Client: What is the target, and where does the binder sit?

Consultant: It is a Pyrobaculum protein of the archaeal PaREP1/PaREP8 family. The site is a helical surface that combines nonpolar side chains with polar and charged ones. All structures and binding outcomes here are computed predictions, not laboratory measurements.

Client: The target sequence is: MNCLVELAAYRARYLYPKGVEPVDAYLLFREFYRQLGTPLRAVIEFKVRKIGKRPSDFLERPWLFLRYMEEALGSHNAELLVSLFADFAKKHGVPPNVATEALRSEEGWKKLAQLLRNNGAG

The starting 64-residue minibinder is: DEEEEVLRRRFLELEEALRERLRRMRARYPESESPEEYRRKKRLLEDFFLDIAEALWEMFREAQ

Predicted complex (target, then binder):
């Protein structure tokens, strides 16, 4: 966890010395997913495989996450997981509606990525 | 027997870790949110925990 944040900060400082630290949407989602913890991730991946899908799909394309959780765990659990992502992303300056849409559609995901790049300018 | 006991113990350890994780997430809900929103999130988290616990038992049964 801290190593990925340290590496991202190191890259930004080393390659962009004038104080811009880009936050990658993929790094944001993967850190969120890691912070869920081993037991919860194991259950998620078990249930996703039970519906014939691969967890790597949403790890590579996070805009699939809400749909996968709805199919694997049911709608109310999917909404909870997305709200946890929104809470996590809020610490990084992301409005909750942007975070939620990022896990629902590719258009939403691109908006999150754009917002994170723009936040580095302000 | 001995193999089953080891699996059951490992499952109990995973269940305890999940309960502790959910407890920490619940403790971090913002106090500045409305009482209705807090109660709704708490109820959703409790329901989520029950569903995850059931899934952990399903995983244990299928691992045998």
């Amino acid at each position: 966890m801290n190593c990925l944040v340290e590496l991202a900060a190191y890259r930004a400082r080393y390659l962009y010395p004038k104080g811009v630290e880009p936050v990658d949407a993929y790094l944001l989602f993967r850190e969120f997913y890691r912070q869920l913890g081993t037991p919860l991730r194991a259950v998620i991946e078990f249930k996703v495989r039970k519906i014939g899908k691969r967890p790597s799909d949403f790890l590579e394309r996070p805009w699939l996450f809400l749909r996968y959780m709805e199919e694997a765990l049911g709608s109310h659990n999917a909404e909870l997981l997305v709200s946890l992502f929104a809470d996590f992303a809020k610490k990084h300056g992301v409005p909750p509606n942007v975070a939620t849409e990022a896990l629902r559609s590719e258009e939403g995901w691109k908006k999150l990525a754009q917002l994170l790049r723009n936040n580095g300018a302000g | 027997d001995e193999e089953e006991e080891v699996l059951r113990r490992r499952f109990l350890e995973l269940e305890e870790a999940l309960r502790e994780r959910l407890r920490r997430m619940r403790a971090r809900y913002p106090e500045s949110e409305s009482p209705e929103e807090y109660r709704r999130k708490k109820r959703l988290l409790e329901d989520f925990f029950l569903d995850i616990a059931e899934a952990l038992w399903e995983m244990f049964r299928e691992a045998q």

How do they meet?

Consultant: The binder's first helix lies against target Leu36, Pro39, Leu40 and Leu84. Its second sets Phe48, Ile52, Leu56 and Met59 along a nonpolar strip that includes target Leu40, Val43, Phe46 and Leu80. Each variant is compared with the reference, the best design so far.

Client: What happens with Ala17→Gln and Ile52→Met?

Consultant: This variant is predicted to bind better and becomes the reference. On the second helix, Met52 keeps isoleucine's contacts with target Leu40 and Val43 and also reaches Leu73. Ala17 grazes target Pro39, whereas Gln17 has no stable partner here. Methionine's longer, flexible chain is a plausible reason, though the changes are not separated.

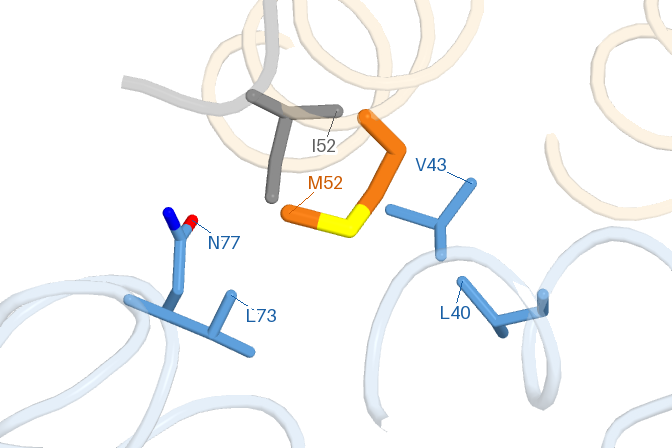
Ile52→Met beside target Leu40, Val43, Leu73 and Asn77, with the old side chain gray, the new orange and target residues blue. Each close-up shows one of several predicted models, with close polar atoms joined by dashes; a bond that most other predictions lack is treated as absent in the text.

Client: And Ala55→Arg, Glu58→Asp and Glu62→Arg?

Consultant: Predicted binding is far worse. In the reference, Ala55 rests against target Lys47, Glu58 forms salt bridges with Lys47 and Lys50, and Glu62 pairs with Lys50. The variant cannot be placed reliably, but two arginines facing those lysines would probably be repelled.

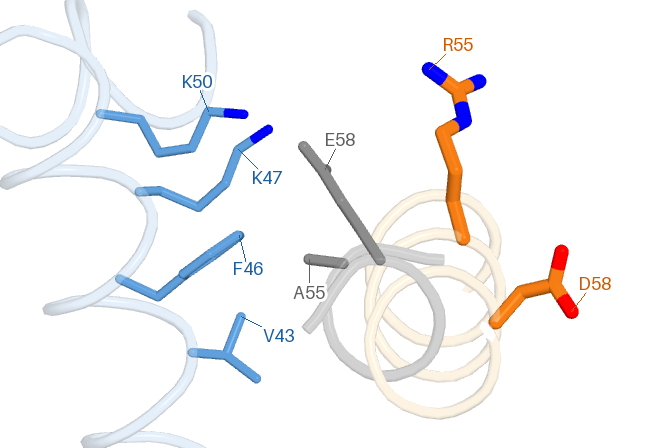
Ala55→Arg and Glu58→Asp, overlaid on the earlier pose, near target Val43, Phe46, Lys47 and Lys50.

Client: What about Phe48→Leu with Glu62→Asp?

Consultant: That pair is predicted to bind far worse, with no dependable bound arrangement. Binder Phe48 normally nestles among target Leu40, Asn77, Leu80 and Leu81. Leucine may underfill that space, while the shorter aspartate may struggle to reach target Lys50.

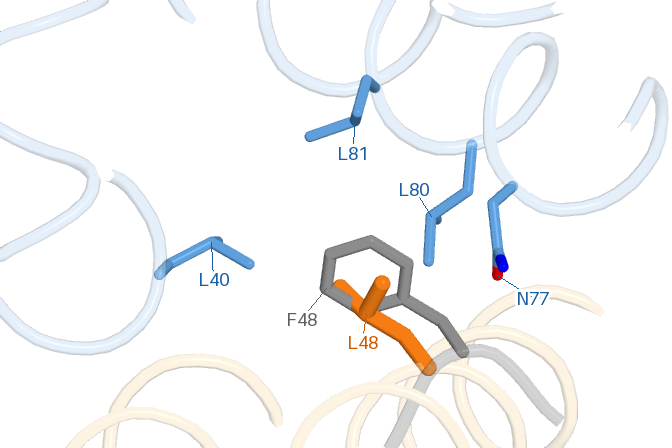
Phe48→Leu among target Leu40, Asn77, Leu80 and Leu81.

Client: How do Leu44→Ala, Leu56→Ile and Glu62→Ala fare?

Consultant: The variant is predicted to bind about as well, so the reference stays. Binder positions 44 and 56 loosen their hold on target His76 and Val43, respectively. Ala62 still meets target Phe46 but cannot pair with Lys50, suggesting that this salt bridge is dispensable here.

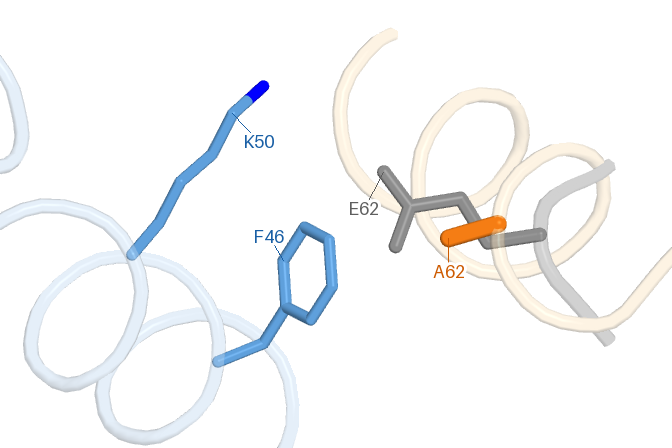
Glu62→Ala beside target Phe46 and Lys50.

Client: What of Glu13→Gln, Arg40→His and Glu46→Leu?

Consultant: Together they are predicted to bind better, and all carry forward. On the first helix, Gln13 settles against target Pro39, where glutamate has no lasting contact. Binder positions 40 and 46 lack stable partners before and after, while binder Arg28 gains a salt bridge to target Asp87. A neutral amide may suit proline's nonpolar ring better than a charge does, but its contribution is not isolated.

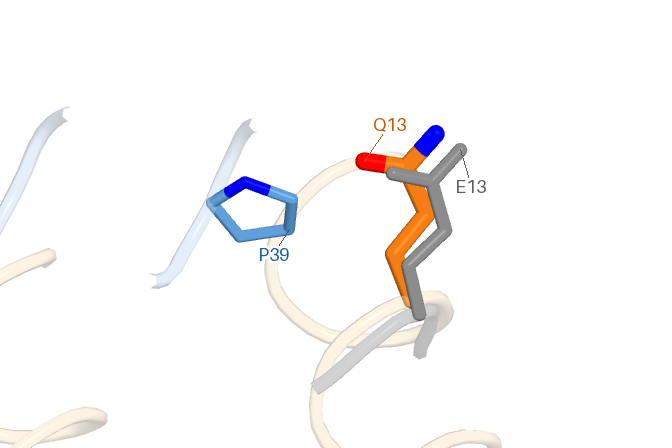
Glu13→Gln beside target Pro39.

Client: And Arg28→Tyr, Lys41→His and Met52→Ala?

Consultant: This combination is predicted to bind far worse. Tyr28 gives up the bridge to target Asp87, and His41 only brushes target Ser83. Where Met52 presses against target Leu40 and Leu73, alanine merely skims Leu40 and Val43. A gap in the nonpolar packing and the missing charge pair could both matter.

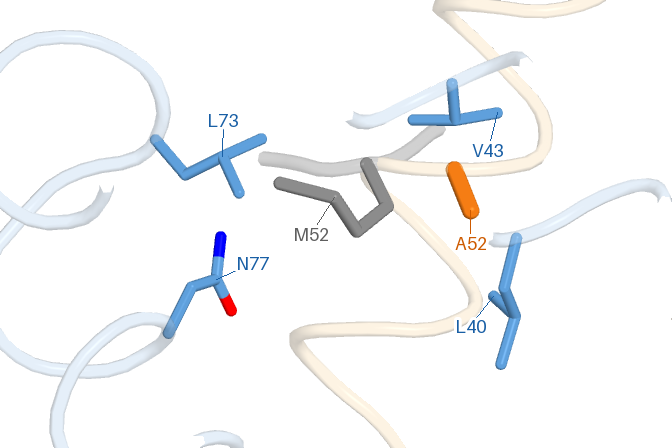
Met52→Ala near target Leu40, Val43, Leu73 and Asn77.

Client: What if Arg28→Tyr comes with Phe49→Asp?

Consultant: Then it is predicted to bind worse. Tyr28 trades the bridge to target Asp87 for contact with Lys91, and Asp49 loses phenylalanine's light touch on target Leu40. Along the first helix, binder Gln13 and Leu14 lose contacts while Leu18 and Arg21 gain them. That shift, or a new charge near the nonpolar strip, may be responsible.

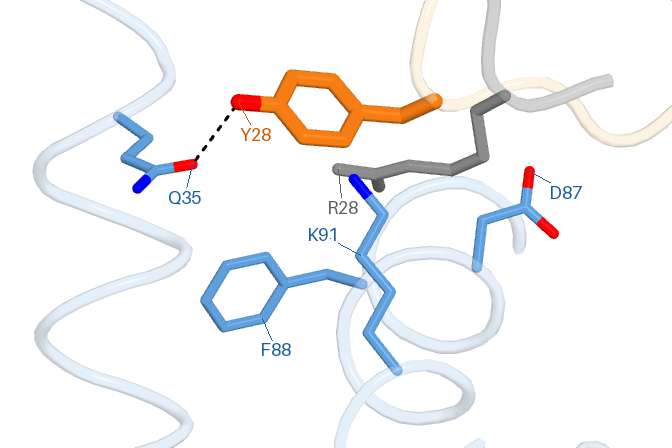
Arg28→Tyr near target Gln35, Asp87, Phe88 and Lys91, with the old binder overlaid on the new pose.

Client: How about Arg21→Lys and His40→Glu?

Consultant: Binding is predicted to be worse. Arg21 lies against target Leu84, whereas Lys21 contacts Leu36 and Leu40 and hydrogen-bonds to the Gln35 backbone. Binder position 40 remains unengaged. Binder Leu18 and Met25 gain contacts, but Gln13 and Leu14 lose some, and Gln17 loses the hydrogen bond it now makes to target Leu36's backbone. The new contacts apparently do not repay those displaced.

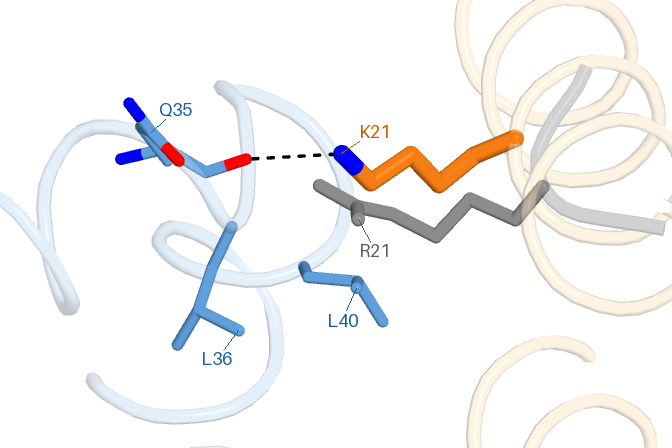
Arg21→Lys near target Gln35, Leu36 and Leu40, with the old binder overlaid on the new pose.

Client: What do Leu14→Ile, Arg28→Ala and Ala55→Gly do?

Consultant: They give a variant predicted to bind far worse. Ile14 keeps target Pro39 but loses Leu40, Ala28 cannot pair with target Asp87, and Gly55 has only a faint touch on target Lys47 and its neighbors. Isoleucine branches nearer the backbone than leucine and may fit poorly, though any of these losses could contribute.

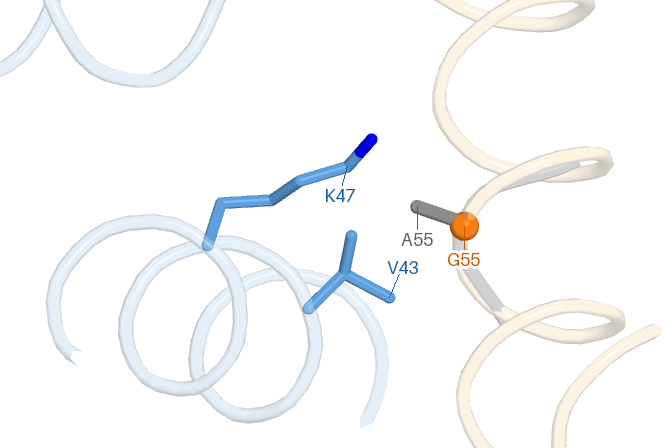
Ala55→Gly beside target Val43 and Lys47.

Client: And His40→Glu, Leu44→Tyr and Met59→Val?

Consultant: The prediction is far worse binding, and the variant's placement is too uncertain to read. In the reference, Leu44 meets target His76, Met59 spans target Ala42, Val43 and Phe46, and His40 has no regular partner. Valine may be too short and is less suited to helices, while tyrosine may be too bulky.

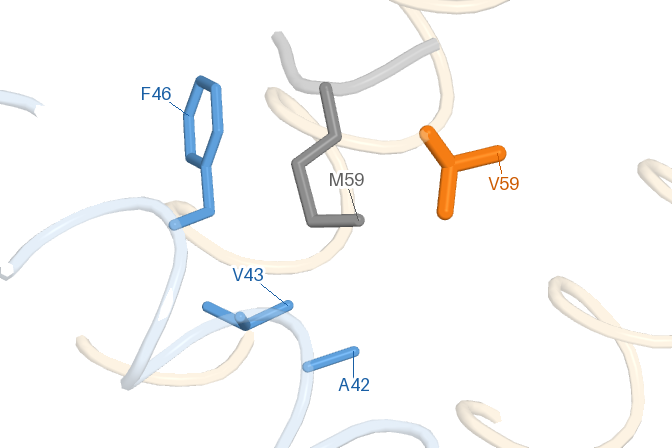
Met59→Val, overlaid on the earlier pose, near target Ala42, Val43 and Phe46.

Client: What about Gln13→His, Arg28→Gly and Asp51→Glu?

Consultant: This set is predicted to bind far worse. Glu51 keeps aspartate's hydrogen bond to target Asn77 and adds one to His76. However, His13 loses target Pro39, Gly28 loses target Asp87, and binder Gln17 loses its backbone partner. Those losses, perhaps with glycine loosening the helix, seem to outweigh the added bond.

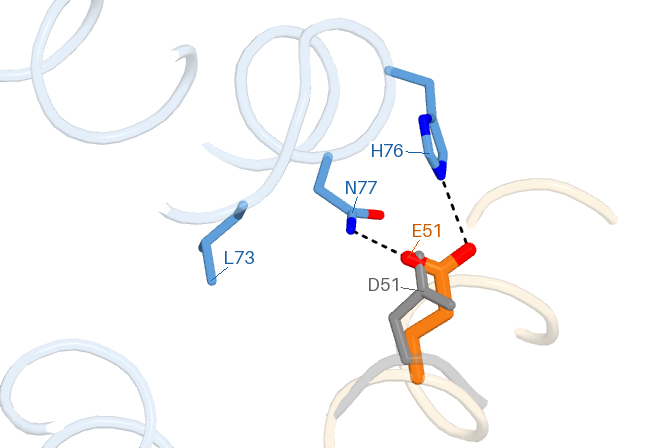
Asp51→Glu near target Leu73, His76 and Asn77.

Client: How do Leu44→Gln, Phe48→Leu and Met59→Leu compare?

Consultant: Far worse binding is predicted, and no trustworthy complex emerges. The original residues all lean on the target, around His76, Leu80 and Phe46 respectively. Both variants containing Phe48→Leu fare badly, which hints that the aromatic ring matters, although neither isolates it.

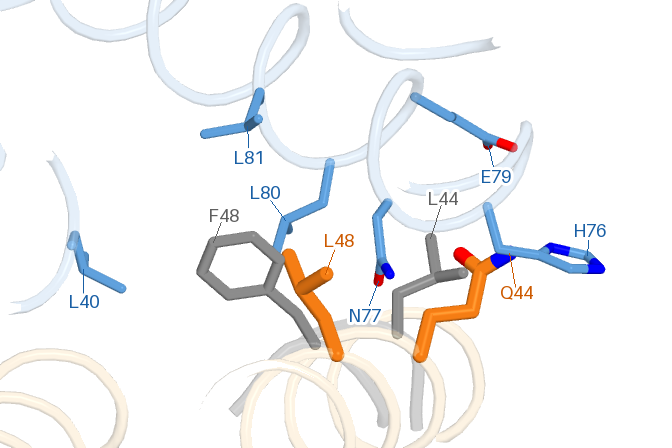
Phe48→Leu and Leu44→Gln, overlaid on the earlier pose, near target Leu40, His76, Asn77, Leu80 and Leu81.

Client: And Leu14→Phe with Leu45→Thr?

Consultant: The pair is predicted to bind far worse. Leu14 covers target Pro39 and Leu40, but phenylalanine only grazes Pro39. Thr45 retains little of leucine's contact with target Leu80, and binder Gln13 and Gln17 lose their partners. The rigid ring may unseat the first helix, while threonine offers less nonpolar surface.

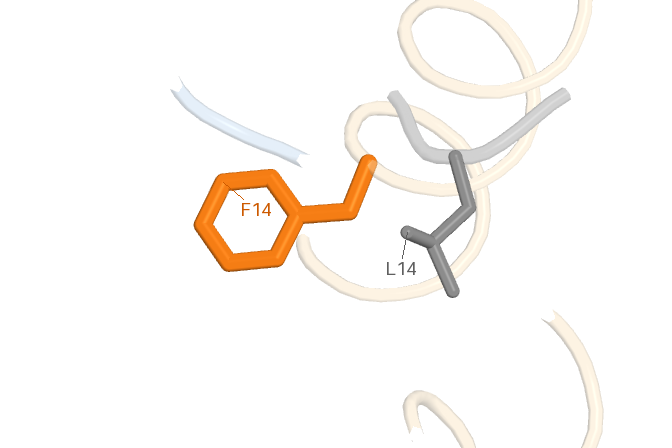
Leu14→Phe, with the old binder overlaid on the new pose and no target residue close enough to draw.

Client: What does Arg10→Met do?

Consultant: It is predicted to bind better and becomes the reference. Arg10 only brushes target Thr38 and Pro39, whereas Met10 sits against Pro39. Binder Ala55 also gains contact with target Val43. This single change earns the credit, probably because an uncharged, flexible chain suits the proline ring.

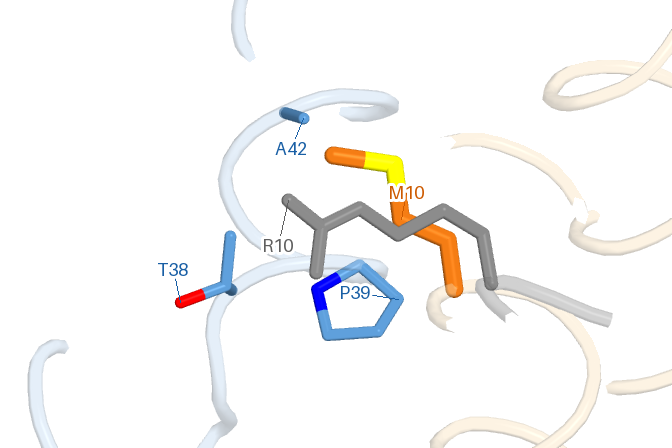
Arg10→Met near target Thr38, Pro39 and Ala42.

Client: How about Asp47→Trp and Leu56→Tyr?

Consultant: With these, the design is predicted to bind far worse. Binder position 47 has no lasting contact either way. Tyr56 keeps leucine's contact with target Val43 and adds Pro39, while binder Ala55 loses Val43. Crowding is possible, but the contacts do not explain so large a drop.

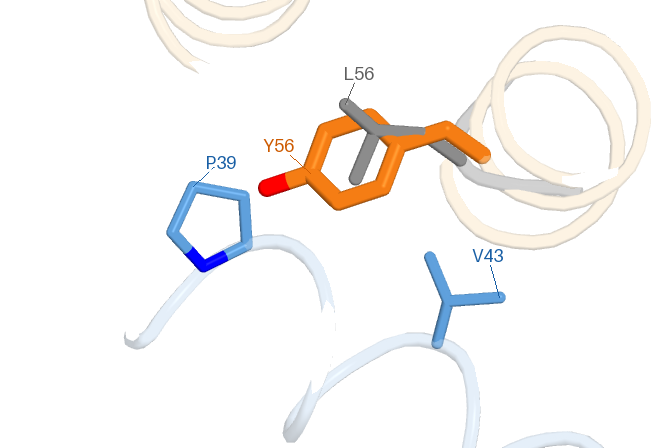
Leu56→Tyr beside target Pro39 and Val43.

Client: And Leu14→Met with Ala55→Gly?

Consultant: This variant is predicted to bind better, and both changes are kept. Met14 holds the same target residues as leucine, Pro39 and Leu40. Gly55 only skims target Val43 and Lys47, where alanine sits snugly, but binder Met52 regains Val43. A subtly closer fit may explain it. Since Gly55 also appears in a far worse variant, it cannot be called helpful by itself.

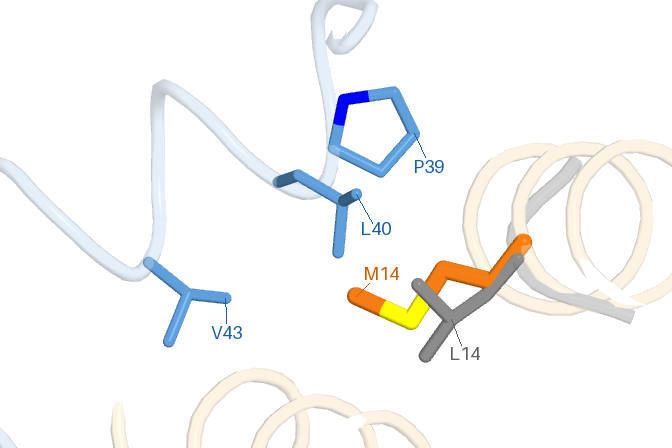
Leu14→Met near target Pro39, Leu40 and Val43.

Client: What about Glu16→Arg, Leu45→Ile and Leu50→Arg?

Consultant: Predicted binding is essentially unchanged, so the reference stands. Ile45 preserves leucine's contact with target Leu80, and binder positions 16 and 50 stay unengaged, which probably explains the tolerance. Binder Arg21 gains a hydrogen bond to target Gln35 without evident net benefit.

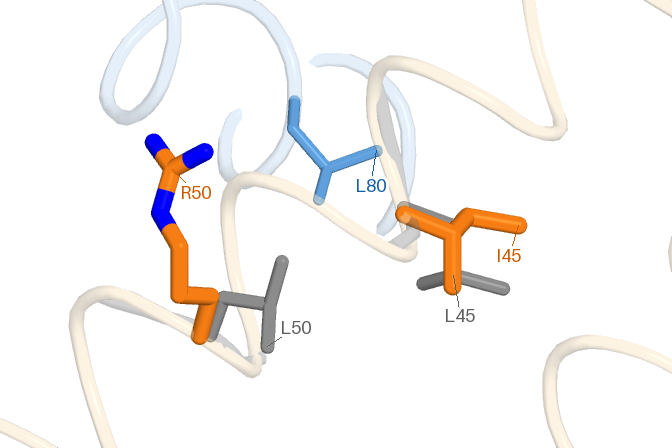
Leu45→Ile and Leu50→Arg, shown with target Leu80.

Client: Which design is best overall?

Consultant: The one carrying Arg10→Met, Glu13→Gln, Leu14→Met, Ala17→Gln, Arg40→His, Glu46→Leu, Ile52→Met and Ala55→Gly. It is predicted to bind far better than the start, with a confidently modelled interface.

Its sequence is: DEEEEVLRRMFLQMEEQLRERLRRMRARYPESESPEEYRHKKRLLLDFFLDMAEGLWEMFREAQ

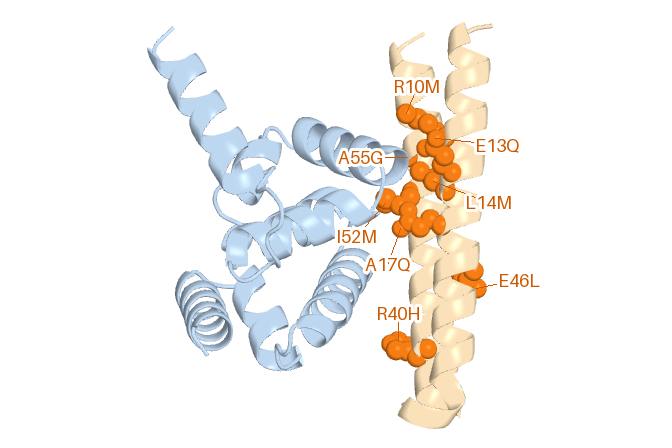
The final complex, with the target pale blue, the binder pale orange and side chains that differ from the start as orange spheres.

Client: So what does this target want from a binder?

Consultant: The predictions favor a well-fitted nonpolar face with polar contacts around it. On the first helix, flexible Met10 and Met14 and neutral Gln13 gather around target Pro39, while Gln17 hydrogen-bonds to the backbone of target Leu36.

On the second helix, they favor aromatic Phe48 among target Leu40, Leu80 and Leu81, a long Met52 reaching target Leu73, and Met59 against target Ala42 and Phe46. Binder Leu44, Leu45, Phe49 and Leu56 complete the nonpolar face. Binder Asp51 hydrogen-bonds to target Asn77, and acidic Glu58 pairs with target Lys47 and Lys50, while binder Glu62 appears replaceable by alanine.

The predictions disfavor variants that shrink binder positions 48, 52 or 59, put aromatic rings at 14 or 56, or face the target's lysines with positive charges. Every variant replacing binder Arg28 also fares worse, although its salt bridge is absent from the final interface. These cautions all come from combined changes, so each remains an inference.